# A Helical Minibinder on a Bacterial Fatty-Acid-CoA Ligase

## The starting design and how it sat

The target is a bacterial fatty-acid-CoA ligase, possibly one domain of it. Enzymes of this family join fatty acids to coenzyme A. The structures and binding outcomes described here all came from a computer model; none was measured in a laboratory.

Target sequence: MRYAIPGDYAQVEEDGTVTMLGRGSVSINSGGEKVYPEEVEAALKGHPDVFDALVVGVPDPRYGQQVAAVVQARPGCRPSLAELDSFVRSEIAGYKVPRSLWFVDEVKRSPAGKPDYRWAKEQTEARPADDVHAGHVTSGS

Starting binder, 73 residues: SPYDGMSVEQLIPIARAKTEAIFAERLKKDPSLSPQKSKIKALRAIGQATRAIERANGKVDLDKLVEKYAAQQ

Computed backbone of the complex, before any changes:
């Protein structure tokens, strides 16, 4: 059974849970590996310096997309990408770890709390990343 | 409670400091522990305590909360 949800379709599983089926906005394909933003977001939000996060794919000439994070840090905090990498590796495989990081004052969500991934992607397009993984190659040199 | 009347913003730094002290003492008592892994465990415990304090709007037993999450790591 399929339902229309803003920008996506959903399917009800046999146990009654709802699985979001998207047109590519639900997962990131990095080097043939599928990465689900929600998994990475949950791992990042376990860090005490992270208030909120959205995870998106950004273009990468080698992998098609690479994982990027748009992070609202807690007041007075600015965790580095290296610190976040070390923190989340205990919970997620290395290829899922963000390779670039943007800080924002507030993550955009609908009034119901639904993530605004278009807004998150726009942040990654509007300006260079605030932090990048060592060996990360940015476009536009 | 020495924490009566404190806001979430006041409690979070206290929980962090108490958690850090617990993990520093563990590392001091057991030199075989990895400092890097201990730091990650401490950060996890702090993150858990922080979320719990926010969820309860500061209505927590802070010492018990800190001890709980430190013990889980």
């Amino acid at each position: 059974m399929r339902y229309a949800i803003p920008g996506d379709y959903a399917q009800v599983e046999e146990d009654g849970t709802v699985t979001m089926l998207g047109r590519g906005s639900v997962s990131i394909n990095s080097g043939g590996e599928k990465v689900y933003p929600e998994e990475v977001e949950a791992a990042l939000k376990g860090h005490p310096d992270v208030f909120d996060a959205l995870v998106v794919g950004v273009p990468d000439p080698r992998y098609g997309q690479q994982v990027a994070a748009v992070v609202q840090a807690r007041p007075g905090c600015r965790p580095s990408l290296a610190e976040l990498d070390s923190f989340v590796r205990s919970e997620i495989a290395g290829y899922k770890v963000p390779r670039s990081l943007w800080f924002v004052d507030e993550v955009k969500r609908s009034p119901a709390g639904k993530p605004d991934y278009r807004w998150a992607k726009e942040q990654t397009e509007a300006r260079p990343a605030d932090d990048v993984h060592a060996g990360h190659v940015t476009s536009g040199s | 409670s020495p924490y009566d009347g404190m806001s979430v913003e006041q409690l979070i730094p206290i929980a962090r400091a108490k958690t850090e002290a617990i993990f520093a003492e563990r590392l001091k008592k057991d030199p075989s522990l990895s400092p890097q892994k201990s730091k990650i465990k401490a950060l996890r415990a702090i993150g858990q305590a922080t979320r719990a304090i926010e969820r309860a709007n500061g209505k927590v037993d802070l010492d018990k909360l800190v001890e709980k999450y430190a013990a889980q790591q």

In the modelled complex, helix 2 of the binder supplied most of the interface. Binder Ile40, Leu43 and Arg44 lay against target Phe87. Arg44 also paired with target Glu91 and hydrogen-bonded to Ser90. Leu43 and Ile46 met target Pro48. Further along, binder Arg51 hydrogen-bonded to the backbone of target Lys45, Val50 and Phe51, although its positive charge sat close to that of target Arg74. Binder Glu54 formed a salt bridge with Arg74, and Thr50 rested against the same residue. From helix 1, Arg16 paired with target Asp49.

## Helix 2 beside target Phe87 and Glu91

Step 1 combined R44Y/G47K. The old Arg44 held Glu91, Ser90 and Phe87 of the target, while binder Gly47 made only light contact with target Gly46 and Pro48. The pair was predicted to destabilize the complex severely, so the starting design remained the reference. The model no longer placed either new residue reliably. Tyrosine can offer an aromatic face to Phe87 but has no positive charge for Glu91, which probably hurt; Lys47 may have contributed too.

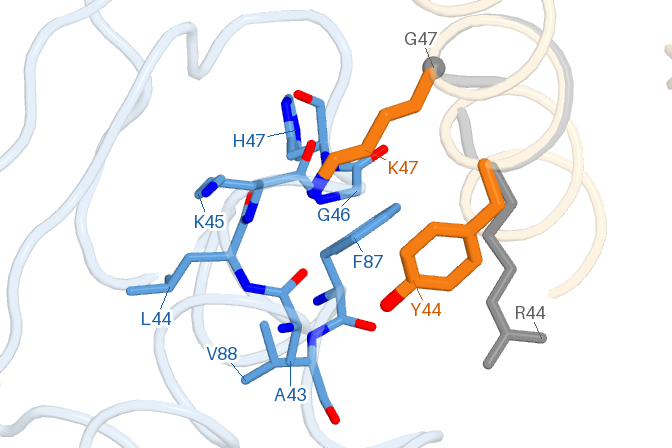
Close-up of R44Y/G47K laid onto the earlier design's pose, with the old side chains gray, the new ones orange and target residues including Lys45, Gly46, His47 and Phe87 blue. Each close-up shows one of several predicted models, with close polar atoms joined by dashes; the text goes by what most predictions agree on, which may be fewer bonds.

Step 2 combined I40L/Q73N. Ile40 sat against target Phe87; Gln73, in a loop near the chain's end, had no steady contact with the target. This version was predicted to bind better, by a plain margin, and both changes were carried into the reference. Leu40 now touched target Ser86 as well as Phe87, while Asn73 still touched nothing on the target. The added contact at position 40 is the likelier source of the gain, though the two changes were not separated.

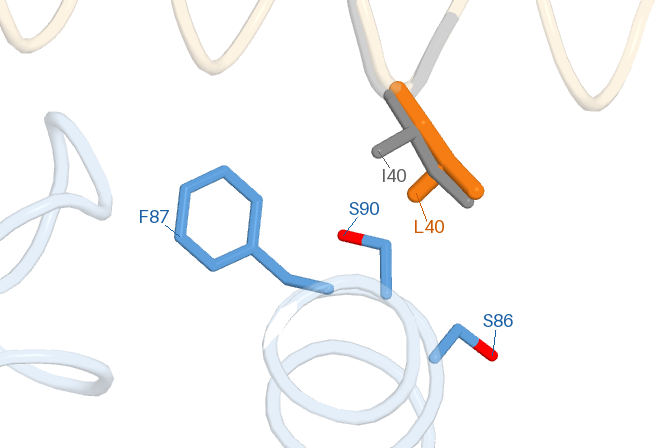
Close-up of I40L, with target Ser86, Phe87 and Ser90.

Step 3 combined S38V/L40I. Ser38 had no steady target contact, and Leu40 covered Ser86 and Phe87. The change at position 40 restored the original isoleucine. The pair greatly underperformed the reference in silico and was dropped, with neither residue confidently placed. Since Ile40 had been part of the well-placed starting design, S38V is the natural suspect, but the contacts do not show why it would matter.

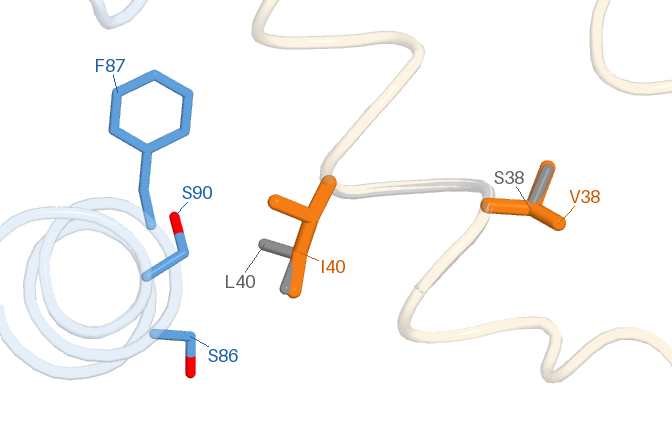
Close-up of S38V/L40I laid onto the earlier design's pose, with target Ser86, Phe87 and Ser90.

Step 4 combined R44Q/E54K. In the reference, Arg44 reached Phe87, including its backbone, as well as Ser90 and Glu91, and Glu54 held target Arg74 through a salt bridge. The double change was inferior by the score, and by a wide margin; the reference stood. The modelled interface became unreliable at both sites. Charge offers a likely reason: Gln44 is neutral opposite Glu91, and Lys54 sets a positive charge facing Arg74.

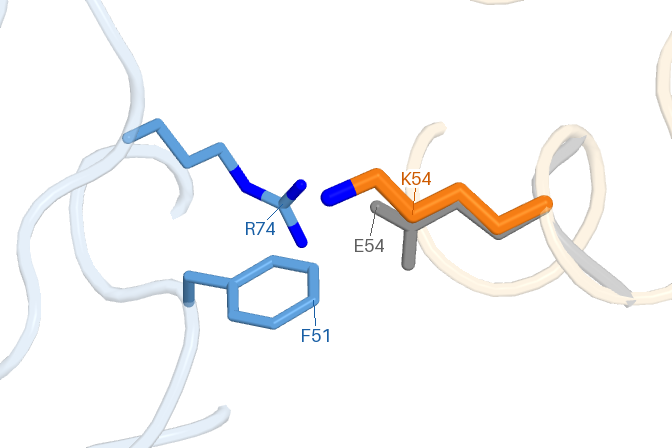
Close-up of E54K laid onto the earlier design's pose, with target Phe51 and Arg74.

## Helix 2 beside target Pro48

Step 5 combined L43I/G47N. Leu43 nestled against target Pro48 and Phe87, and binder Gly47 lightly brushed Gly46 and Pro48. The pair was predicted to bind far more weakly and was not kept. No trustworthy contacts remained for either residue. Isoleucine is as greasy as leucine, so lost hydrophobicity cannot be the explanation; its different shape, or the larger side chain at position 47, may have fitted poorly.

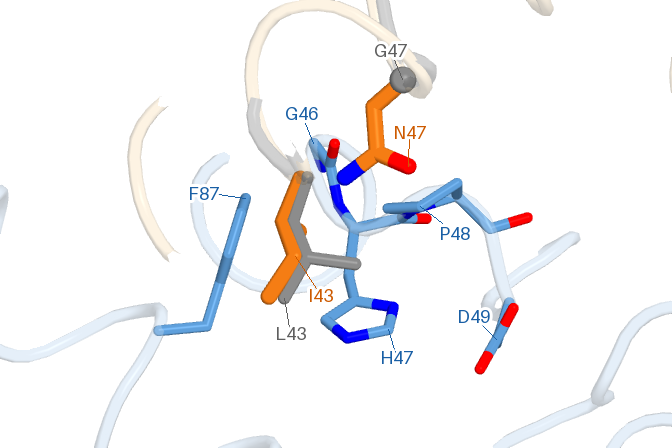
Close-up of L43I/G47N laid onto the earlier design's pose, with target Gly46, His47, Pro48, Asp49 and Phe87.

Step 6 combined A42M/I46A. Ala42 had no steady target contact, while Ile46 lay against target Pro48. The model plainly favored this variant: it was predicted to stabilize the complex, and both changes joined the reference. Ala46 kept the contact with Pro48 despite its smaller size, and Met42 still had no steady contact with the target. A small side chain therefore seems to suffice beside Pro48, but the contacts do not explain the gain itself.

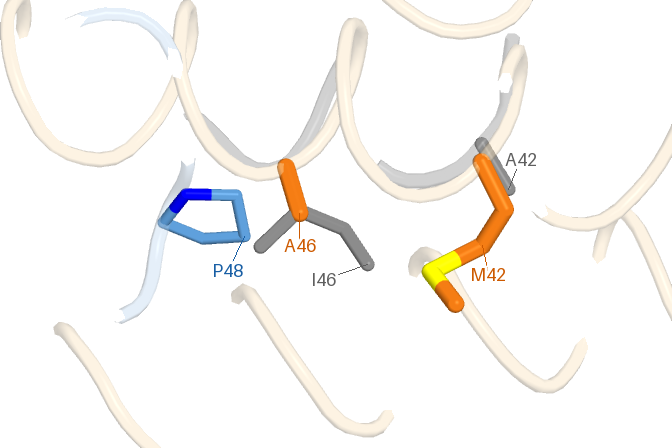
Close-up of A42M/I46A, with target Pro48.

## Helices 1 and 3, away from the contact surface

Step 7 combined T19F on helix 1 with K68Y on helix 3. Neither Thr19 nor Lys68 had a steady contact with the target. The variant was predicted to bind much worse, and the reference was unchanged. Phe19 and Tyr68 did not touch the target steadily either, so the interface contacts give no explanation for the drop.

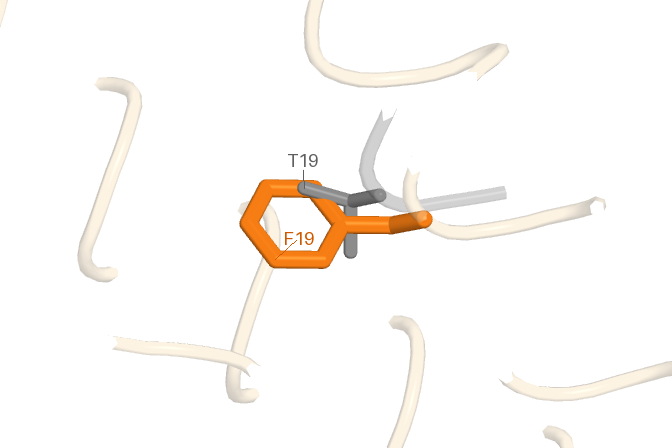
Close-up of T19F, where no target residue is close enough to be drawn.

## Binder Leu43, with its neighbors Gly47 and Glu54

Step 8 combined L43F/E54W. In the current reference, Leu43 touched target His47 as well as Pro48 and Phe87, and Glu54 paired with Arg74. The two aromatic replacements were predicted to destabilize the complex by a large margin and were discarded. Neither had a dependable position in the model. Tryptophan carries no negative charge for Arg74, a probable cost, while the bulk of Phe43 may have been another.

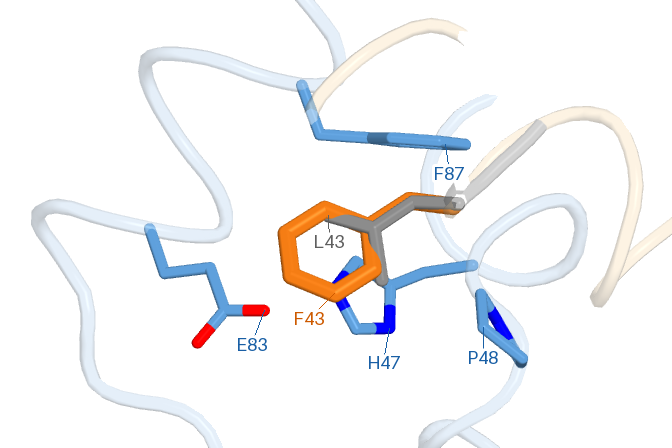
Close-up of L43F laid onto the earlier design's pose, with target His47, Pro48, Glu83 and Phe87.

Step 9 combined L43E/E54D. Leu43 again started among His47, Pro48 and Phe87, with Glu54 on Arg74. The result was far inferior by the score, leaving the reference in place. Confidence in the contacts was lost at both positions. Asp54 preserves the negative charge, so the likelier problem is Glu43, which puts a charge where a greasy side chain had met Pro48 and Phe87.

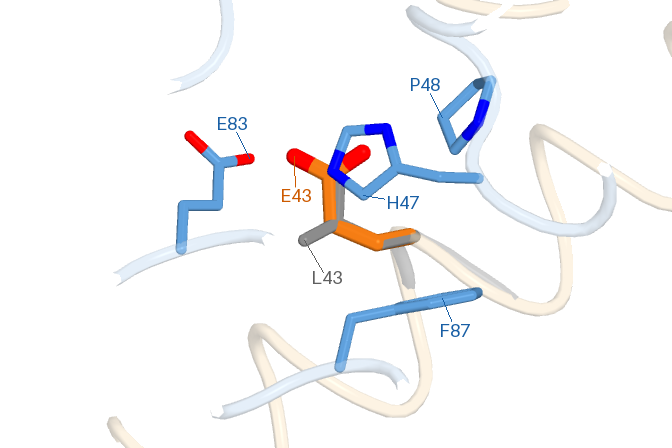
Close-up of L43E laid onto the earlier design's pose, with target His47, Pro48, Glu83 and Phe87.

Step 10 combined L43V/G47E. Leu43 had the same three target neighbors, and binder Gly47 made slight contact with Gly46, His47 and Pro48. Together the changes heavily underperformed in silico and went no further. The model gave no reliable placement for Val43 or Glu47. Valine is greasy but smaller than leucine, so it may have filled the site less well; the added charge and size of Glu47 could equally be to blame.

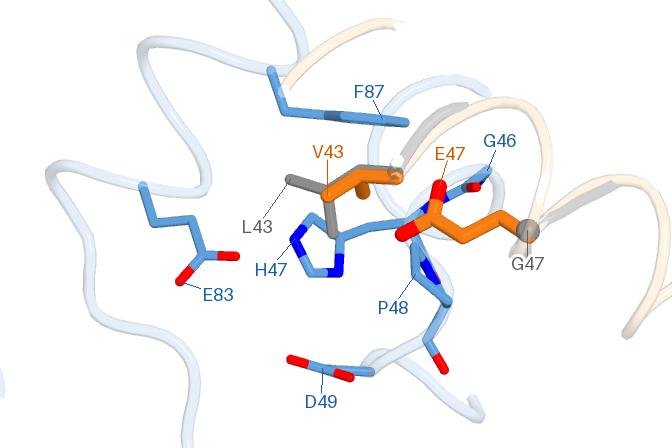
Close-up of L43V/G47E laid onto the earlier design's pose, with target Gly46, His47, Pro48 and Phe87 among those shown.

Step 11 combined L43W/G47M, at the same two positions and with the same starting contacts. This pair, too, was predicted to bind much more weakly than the reference, which was retained. The new side chains could not be placed with confidence. Both are much larger than those they replaced, and crowding is a reasonable inference.

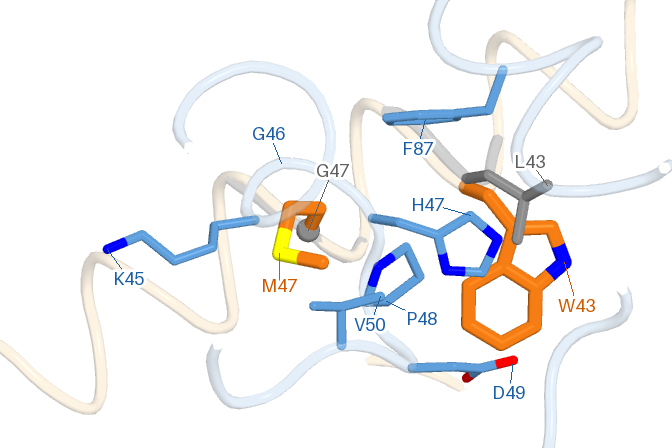
Close-up of L43W/G47M laid onto the earlier design's pose, with target Gly46, His47, Pro48 and Phe87 among those shown.

## Positions 40 to 54 along helix 2

Step 12 combined L40Q/E54D. Leu40 covered target Ser86 and Phe87, and Glu54 held Arg74. The variant was predicted to bind far worse and was rejected. Here the model still showed the new contacts: Asp54 kept the salt bridge with Arg74, whereas Gln40 only grazed Ser86 and Phe87. The weakened contact at position 40 is the more visible fault, probably because glutamine is polar.

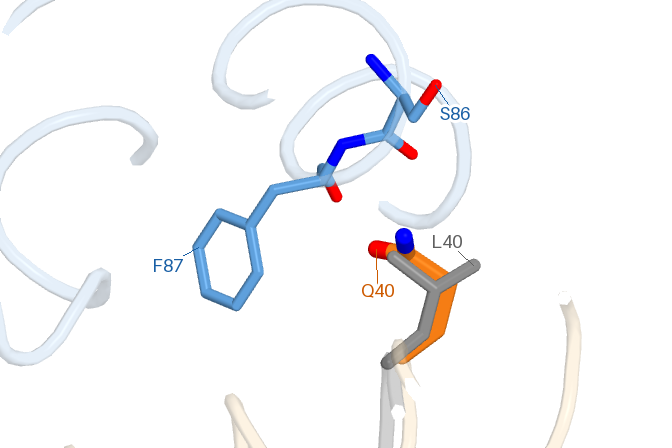
Close-up of L40Q, with target Ser86 and Phe87.

Step 13 combined L40T/R51V. Leu40 had its usual place by Ser86 and Phe87; Arg51 hydrogen-bonded to the backbone of target Lys45, Val50 and Phe51, close to the like-charged Arg74. Predicted binding fell sharply, so neither change was adopted. No confident contacts survived at either position. Valine removes the crowding of like charges, but its side chain cannot form hydrogen bonds, which probably cost more than it saved.

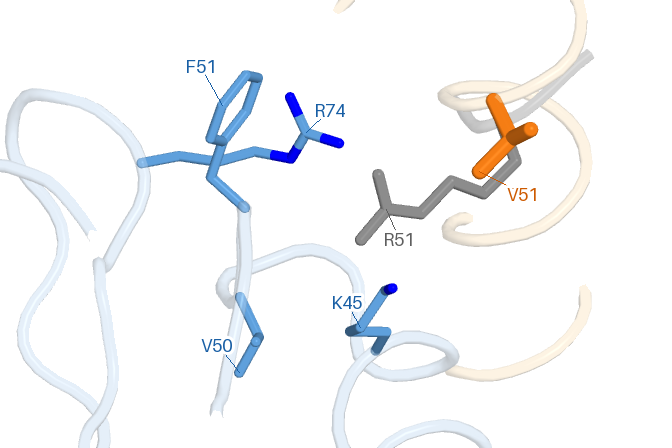
Close-up of R51V, with target Lys45, Val50, Phe51 and Arg74.

Step 14 combined R44H/A46T. Arg44 engaged Phe87, Ser90 and Glu91, and Ala46 lay against Pro48. The pair was predicted to destabilize the complex strongly, and the reference held. Both residues lost a reliable placement. Histidine is shorter than arginine and often uncharged, so it is probably a poorer partner for Glu91; the part played by Thr46 is unknown.

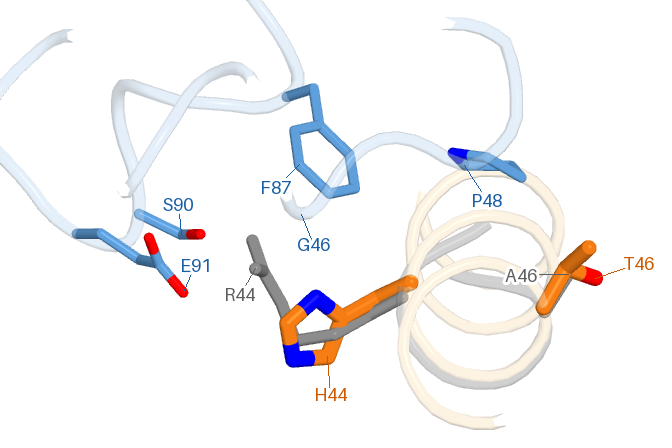
Close-up of R44H/A46T laid onto the earlier design's pose, with target Gly46, Pro48, Phe87, Ser90 and Glu91.

Step 15 combined L40F/L43F. Leu40 contacted Ser86 and Phe87, while Leu43 contacted His47, Pro48 and Phe87. The double change was greatly inferior by the score and was set aside. Neither phenylalanine settled into a confident position. Aromatic rings might have been expected to suit Phe87, but two larger side chains side by side were probably too bulky.

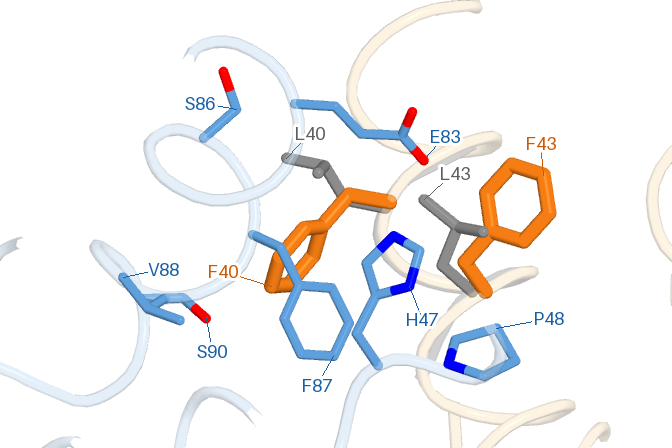
Close-up of L40F/L43F laid onto the earlier design's pose, with target His47, Pro48, Ser86 and Phe87 among those shown.

Step 16 combined L43V/E54R. Leu43 had its three target neighbors, and Glu54 its salt bridge with Arg74. The variant was predicted to bind far more weakly, and the reference stayed as it was. The model could not position either replacement dependably. Arg54 swaps attraction to Arg74 for repulsion, a likely cause, with the smaller Val43 a possible second one.

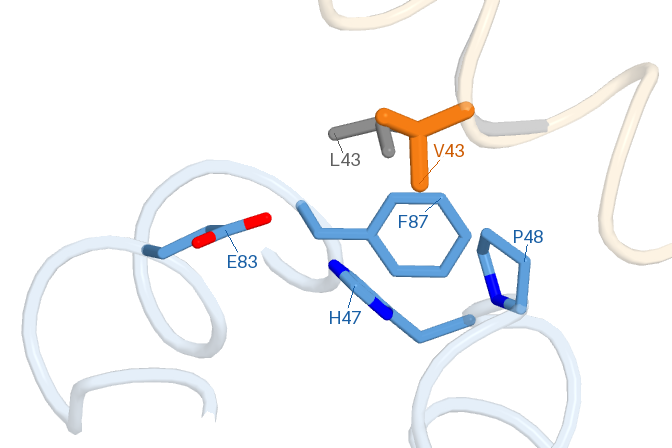
Close-up of L43V laid onto the earlier design's pose, with target His47, Pro48, Glu83 and Phe87.

## Helix 1 near target Pro75, and position 40

Step 17 combined E9L/L40I. Glu9, on helix 1, had no steady target contact, and Leu40 covered Ser86 and Phe87. This pair plainly outperformed the reference in silico, and both changes were kept. Leu9 now made a faint contact with target Pro75, while Ile40 stayed against Ser86 without a steady contact to Phe87. A greasy residue near Pro75 may have helped, but so small a change in contacts does not fully account for the gain.

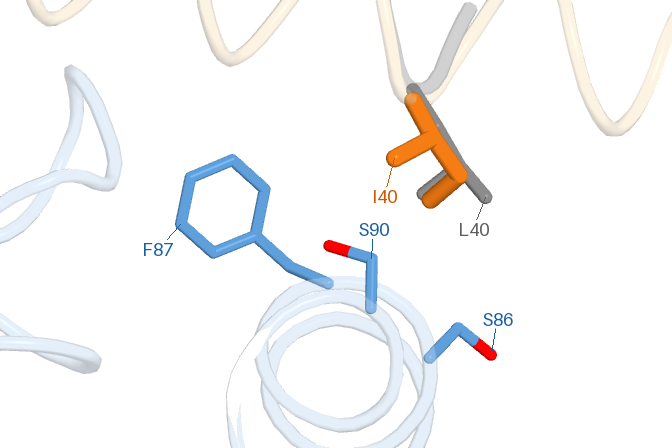
Close-up of L40I, with target Ser86, Phe87 and Ser90.

## The final design

The last reference was the best design overall, and was predicted to bind far better than the starting one. It differed by E9L, A42M, I46A and Q73N; position 40 had returned to isoleucine.

Final binder: SPYDGMSVLQLIPIARAKTEAIFAERLKKDPSLSPQKSKIKMLRAAGQATRAIERANGKVDLDKLVEKYAAQN

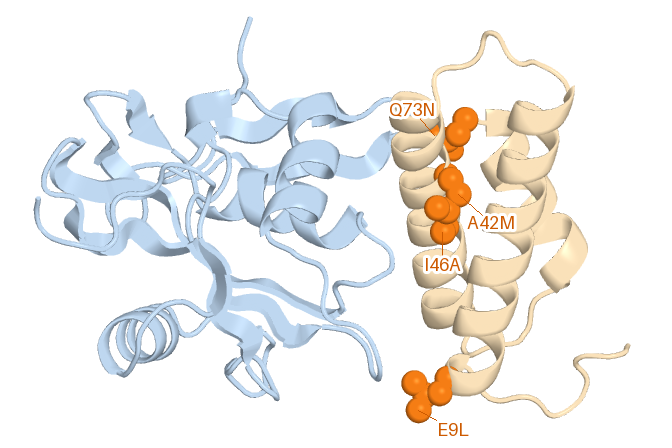
The whole final complex, with the target pale blue, the binder pale orange and the side chains that differ from the start shown as orange spheres.

## What this target wants from a binder

The predictions favor a helix with a greasy patch in its middle and charges matched to the target on either side. Because every step paired two changes, these lessons are inferences.

At position 43, beside target His47, Pro48 and Phe87, they favor leucine. Isoleucine, valine, phenylalanine, tryptophan and glutamate all appeared in much weaker variants. Position 40, by Ser86 and Phe87, accepted leucine or isoleucine; glutamine, threonine and phenylalanine fared badly in their pairs.

At position 44, arginine is favored for Glu91, Ser90 and Phe87, over tyrosine, glutamine or histidine. At position 54, glutamate is favored opposite Arg74. Positive or neutral replacements are best avoided there, while aspartate kept the salt bridge once but was never tested alone. Arginine at position 51 appears valuable for its hydrogen bonds to the target's backbone. Arg16, facing Asp49, and Thr50, facing Arg74, were never varied.

Small residues look safest near Pro48: glycine at position 47, where every larger replacement came in a losing pair, and alanine at position 46. Finally, residues outside the interface deserve caution, since changes there accompanied both gains and losses that contacts alone could not explain.